A tryptophan on a helix of the target, a Rieske 2Fe-2S domain-containing protein, stands out at this binding site, flanked by leucines and an isoleucine. Nearby loops add a second tryptophan, more nonpolar side chains and a pair of arginines. A 66-residue minibinder lays two helices across this surface. However plausible they seem, all the structures and binding effects described here are computed, not measured.

Target sequence: MPEFVVVCKVDDVPEGSAKQFKVNGTEIALAHVQGGECYAIGGRCTHLRAQLGNGSLEGSVLTCPWHASQFEVTSGKLLRWVQEPPLWRILGALVPPFLRRGVPSYEVKIEDGQVLVKI

Starting binder: PSIYEIRIILTRMFIEMVQSMIERVEKNMGEPGAEQRLEELRDQLEAIKDILRYHEAALAAEEANQ

Modelled complex:
């Protein structure tokens, strides 16, 4: 059964940033959104498996560090598929549409300065 | 060439491009971050090979319907 697992301290992920974690064999990207909310999504980009936690966070939108696919951290929903650099958009178009997916999202809570994720 | 064959050709070109990137990193393993970069490129290469297998299967299915 899924249960809450301690991932890190809140201070380990600066506000406005994301970090990659591997917890019990599951890779997640933990996003600390401005305003204090934390969100957790699957940590591997659905294009070529880049670590999403190494991407850039603007608002609640996490941009993949390799080819700039964009994901909504509140839900894991794919917002934009493969944006940069232009040559890589050709390979992005070679991915079948049914594989152009978002990532899972996970429930998060903060207790005693620690971030817990339900995995 | 059919659209299925064009997709295979293009996907193989990306495989060769990533393989060339891997070779360049392997020649410069003393640089900071080279080991992580190599792991990332190898993961990338395997993902592109999965895309190739998909297109190869699609071509085979199309030819079986001829």
């Amino acid at each position: 059964m899924p249960e809450f697992v301690v991932v890190c301290k809140v201070d380990d992920v600066p506000e406005g940033s994301a970090k990659q974690f591997k917890v019990n064999g599951t890779e997640i990207a933990l996003a600390h959104v401005q305003g204090g909310e934390c969100y957790a999504i699957g940590g591997r980009c659905t294009h070529l498996r880049a670590q999403l936690g190494n991407g850039s966070l603007e608002g609640s939108v996490l941009t993949c560090p390799w080819h700039a696919s964009q994901f909504e951290v509140t839900s894991g929903k794919l917002l934009r598929w493969v944006q940069e650099p232009p040559l890589w958009r050709i390979l992005g178009a070679l991915v079948p549409p049914f594989l152009r997916r978002g990532v899972p999202s996970y429930e998060v809570k903060i207790e005693d300065g620690q971030v817990l994720v339900k995995i | 060439p059919s659209i299925y064959e064009i997709r295979i050709i293009l996907t193989r070109m990306f495989i060769e491009m990533v393989q060339s990137m891997i070779e360049r990193v392997e020649k410069n393993m003393g640089e900071p971050g080279a080991e992580q970069r190599l792991e990332e490129l190898r993961d990338q290469l395997e993902a592109i090979k999965d895309i190739l297998r998909y297109h190869e299967a699609a071509l085979a299915a199309e030819e079986a319907n001829q």

The binder's first helix lies along target Leu87, Trp88, Ile90, Leu91 and Leu94. Its second helix also reaches Trp88 and covers the target's loops, including Arg44, Leu48 and Trp66. Each mutant is made from, and compared with, the best design so far, called the reference.

We begin with Arg7Leu/Met17Ile in the first helix, where Arg7 rests on target Leu94 and Met17 on target Leu87 and Trp88. For this pair, predicted binding to the target is lower. The mutant cannot be placed reliably on the target, so its contacts are unknown. The shorter, branched side chains may lack reach, but neither mutation can be blamed alone.

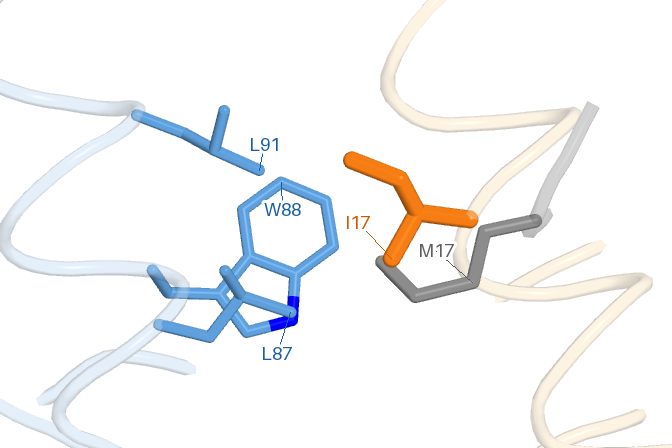
Met17Ile beside target Leu87, Trp88 and Leu91, with the old side chain gray, the new one orange and target residues blue. Here and below, any dashes link polar atoms that lie close in one sampled model; a bond that most other predictions lack is treated as absent in the text.

Ile48Leu alters a second-helix residue that nestles against target Leu48, Trp88 and Leu91. Our calculations indicate that it disfavors complex formation. No dependable bound structure emerges. Since leucine and isoleucine are isomers, the shape of the side chain probably matters here, beyond its hydrophobicity.

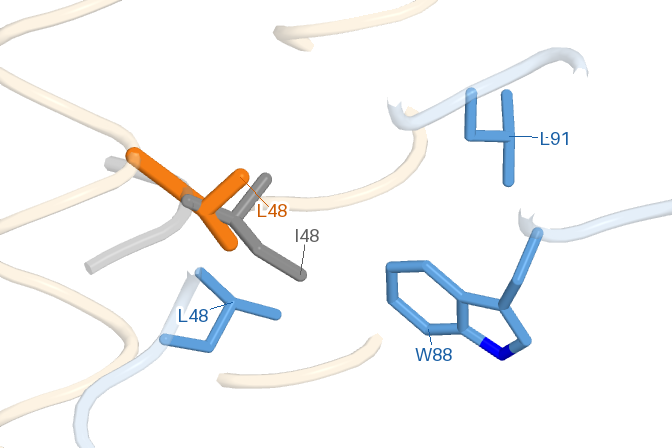
Binder Ile48Leu among target Leu48, Trp88 and Leu91.

Arg7Lys/Gln44Met changes both helices: Arg7 touches target Leu94, and Gln44 lies on target Leu48 and Trp66. The computed verdict is neutral for binding, so the starting design remains the reference. Lys7 keeps the Leu94 contact, binder Leu10 joins it, and Met44 adds target Trp88 to the glutamine's partners. These extra contacts do not explain the unchanged outcome.

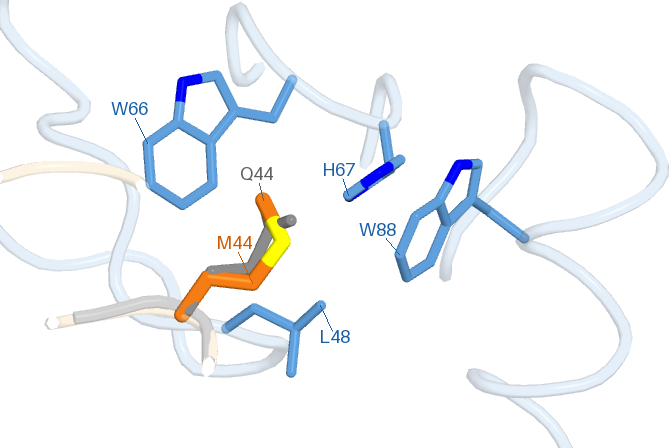
Gln44Met with target Leu48, Trp66, His67 and Trp88.

Next comes Leu10Trp/Phe14Met. Leu10 only grazes target Leu94, whereas Phe14 sits among target Leu87, Trp88, Ile90 and Leu91. With both mutations included, the binder is expected to underperform the reference. Its placement becomes uncertain. Losing the ring at 14, adding bulk at 10, or both could be responsible.

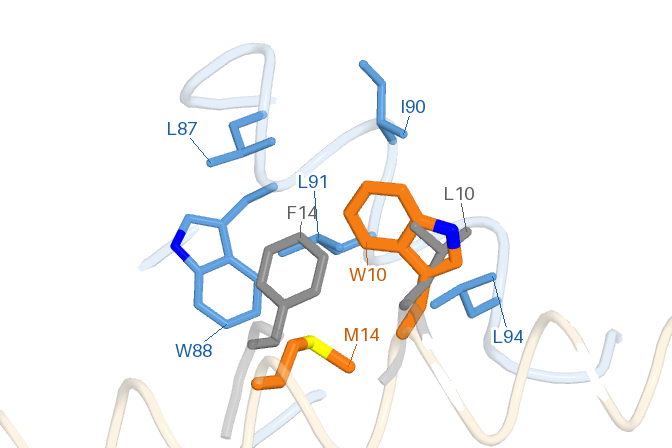
Leu10Trp/Phe14Met against target Leu87, Trp88, Ile90, Leu91 and Leu94.

Glu40Asp shortens an acidic side chain in the second helix that leans on target Trp66. This mutant's affinity is estimated to be close to that of the reference, and Glu40 stays. Aspartate still reaches Trp66, suggesting that either length of acid serves.

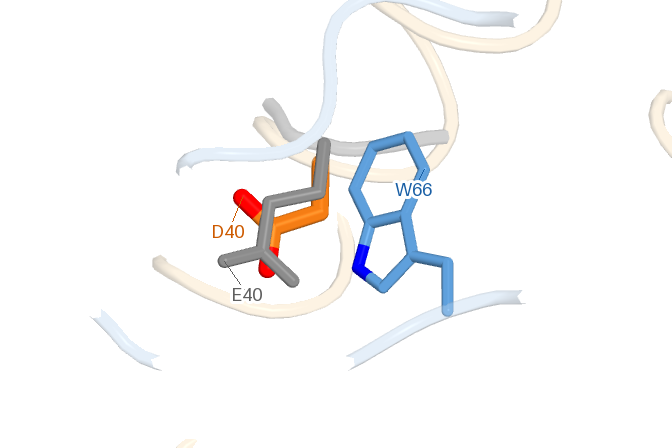
Glu40Asp next to target Trp66.

Phe14Tyr adds a hydroxyl to the ring that meets target Leu87, Trp88, Ile90 and Leu91. Should it be made, recognition of the target is predicted to deteriorate. There is no trustworthy complex to inspect, but burying a hydroxyl without a hydrogen-bond partner is costly, and this nonpolar patch may offer none.

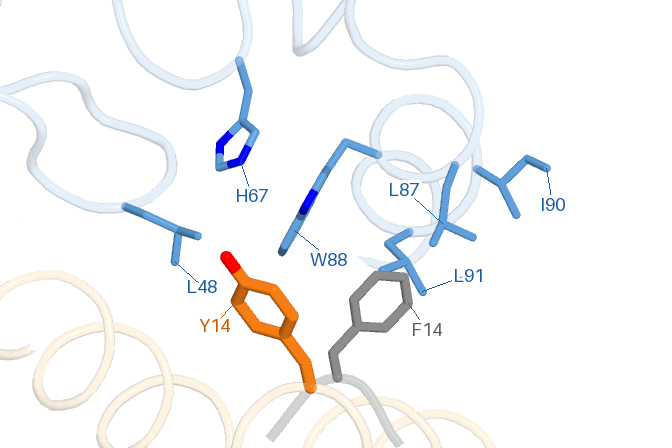
Phe14Tyr with target Leu48, His67, Leu87, Trp88, Ile90 and Leu91.

Arg7Lys/Thr11Val changes residues one helical turn apart: Arg7 lies against target Leu94, which Thr11 merely brushes. For this pair, modelled binding is higher, and the mutant becomes the reference. Lys7, Val11 and the unchanged Leu10 now all press on Leu94. Valine replaces threonine's hydroxyl with a methyl, plausibly a better neighbor for leucine, although neither mutation is tested alone.

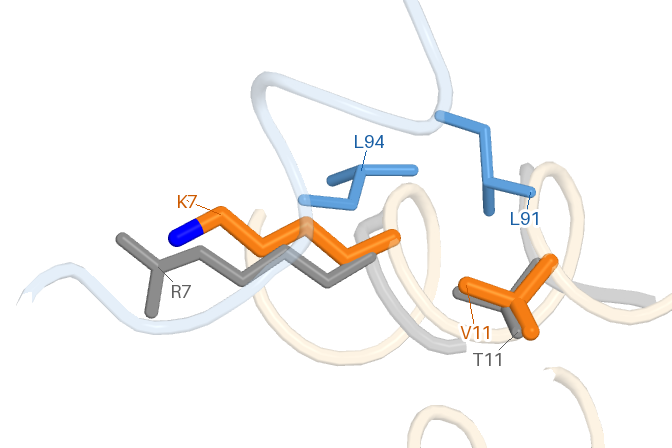
Arg7Lys/Thr11Val near target Leu91 and Leu94.

Glu40Arg reverses the charge of the residue resting on target Trp66. Our calculations indicate that it strongly disfavors complex formation. No bound arrangement is convincing. Repulsion from nearby target Arg44 is a reasonable guess, and would fit the tolerance of aspartate here.

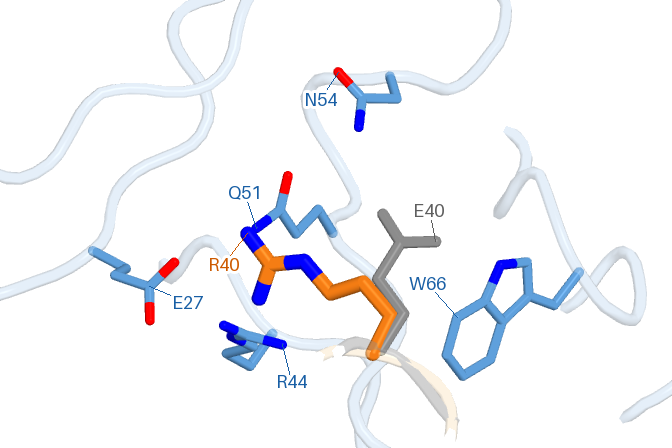
Glu40Arg, overlaid on the earlier design's pose, with target Glu27, Arg44, Gln51, Asn54 and Trp66.

Asp43Phe replaces the second-helix aspartate that forms a salt bridge with target Arg44. The predicted verdict is neutral for binding, and the mutation is not kept. The ring lies against target Arg44 and Arg49. Either this packing compensates for the lost ion pair, or the pair contributes little.

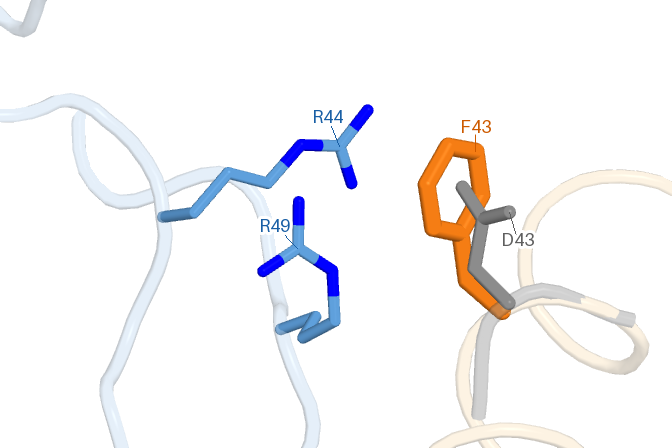
Asp43Phe beside target Arg44 and Arg49.

Lys7Val exchanges the long side chain on target Leu94 for a short, branched one. As long as it is included, the binder is expected to fall far behind the reference. The model settles on no clear binding position. Lysine and arginine may reach Leu94 with their flexible hydrocarbon stems, while valine is shorter and also less favorable in a helix.

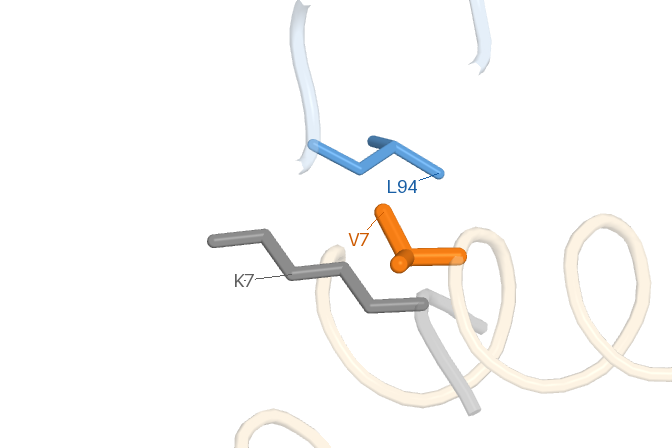
Lys7Val next to target Leu94.

Gln44Ile puts a nonpolar residue where glutamine contacts target Leu48 and Trp66. This mutant's affinity is estimated to be far lower than the reference's. Its contacts cannot be assigned with confidence. Methionine is tolerated here in the earlier double mutant, so branching close to the backbone is a likelier problem than lost polarity.

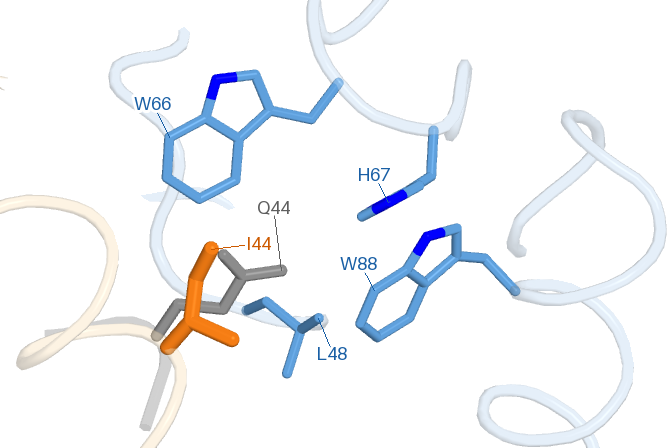
Gln44Ile with target Leu48, Trp66, His67 and Trp88.

Phe14His offers a different aromatic ring to phenylalanine's partners, target Leu87, Trp88, Ile90 and Leu91. Should it be made, predicted recognition deteriorates sharply. The bound geometry is unresolved. Histidine is smaller and more polar, and together with the tyrosine result this suggests that the patch prefers a wholly nonpolar ring.

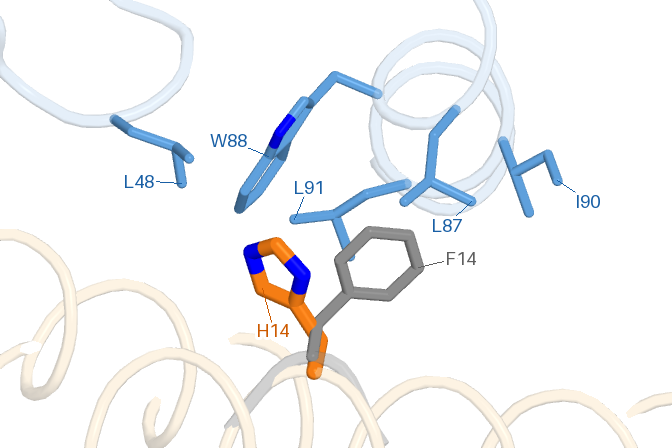
Phe14His, overlaid on the earlier design's pose, with target Leu48, Leu87, Trp88, Ile90 and Leu91.

Val18Trp enlarges a first-helix residue that touches target Trp88. For this mutation, computed binding is much lower. No credible complex results. Two tryptophans can stack, but a space that suits valine probably cannot hold an indole.

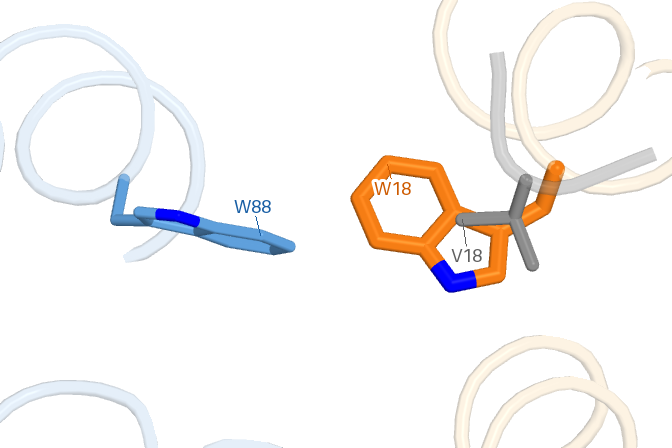
Val18Trp beside target Trp88.

Gln44Met now appears as a single mutation, replacing the glutamine on target Leu48 and Trp66. Our calculations indicate that it favors complex formation, and it joins Lys7 and Val11 in the reference. Met44 keeps both partners and extends to target Trp88, so its unbranched, nonpolar chain may fit where isoleucine cannot. It makes the same contacts in the neutral Arg7Lys/Gln44Met mutant, which lacks Val11, a reminder that an effect can depend on the surrounding sequence.

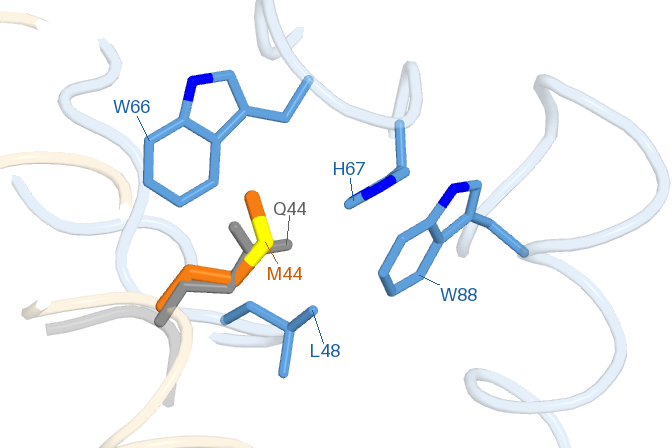
Gln44Met among target Leu48, Trp66, His67 and Trp88.

Val11Trp/Ile48Trp places an indole on each helix, where Val11 meets target Leu94 and Ile48 meets target Leu48, Trp88 and Leu91. The computed verdict is strongly destabilizing for binding. How this mutant would sit on the target is unclear. Crowding seems likely, though it could arise at either position or both.

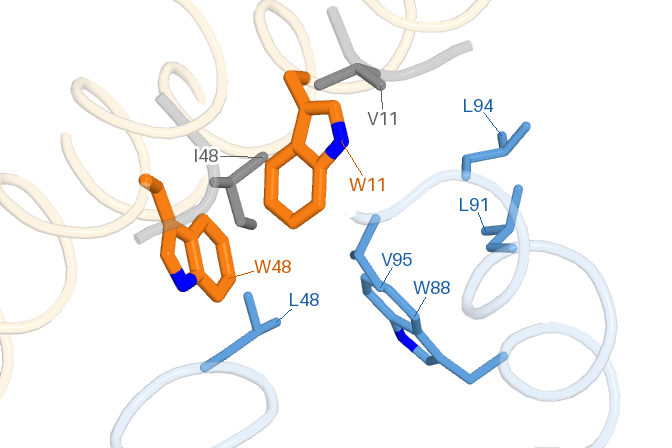
Val11Trp/Ile48Trp with target Leu48, Trp88, Leu91, Leu94 and Val95.

Asp43Thr substitutes a small, uncharged residue for the salt-bridge partner of target Arg44. With it included, the binder is predicted to outbind the reference, and the mutation is kept. Thr43 rests on target Trp66 instead. Packing on that ring may be worth more than an ion pair, whose partners must shed water to meet. The phenylalanine result also suggests that the bridge is dispensable.

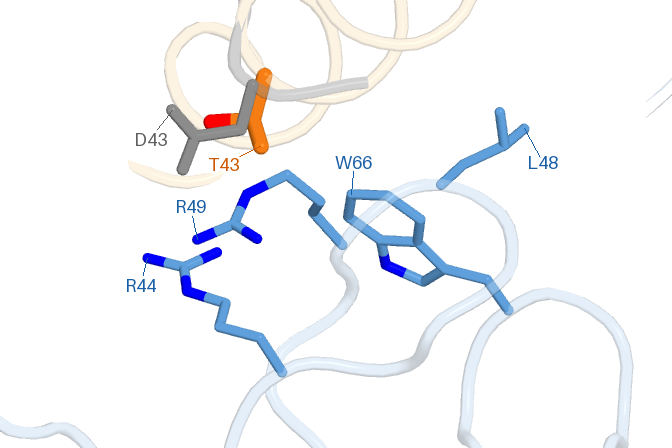
Asp43Thr with target Arg44, Leu48, Arg49 and Trp66.

The best design overall is Arg7Lys/Thr11Val/Asp43Thr/Gln44Met. It is predicted to bind far better than the starting design, with a confidently modelled interface.

Final binder: PSIYEIKIILVRMFIEMVQSMIERVEKNMGEPGAEQRLEELRTMLEAIKDILRYHEAALAAEEANQ

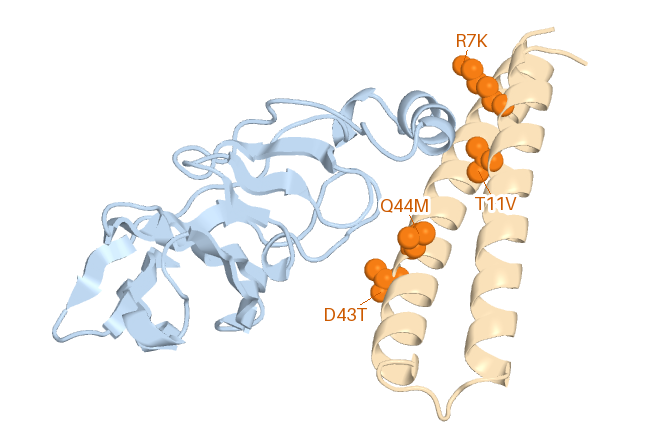
The whole final complex, with the target pale blue, the binder pale orange and the side chains that differ from the start as orange spheres.

Against this target, the predictions favor closely fitted nonpolar side chains around Trp88. On the binder, that means phenylalanine at 14, a compact valine at 18, a flexible methionine at 44 and isoleucine at 48, with Met17 alongside. In the final model, Met44 spans target Leu48, Trp66, His67 and Trp88. Target Leu94 is best served by a long side chain at binder position 7 together with Leu10 and Val11, and target Trp66 by an acid at 40 and threonine at 43. Three binder residues complete the interface but remain untested: Ile51 on target Val95, Tyr54 on target Pro96 and Phe98, and His55, which hydrogen-bonds to the backbone of target Leu94.

The predictions argue against polar rings at binder position 14, arginine at 40, branching near the backbone at 7 or 44, and even a switch to leucine at 48. Every mutant that adds a tryptophan also fares worse, so choose hydrophobic side chains for their fit rather than their size.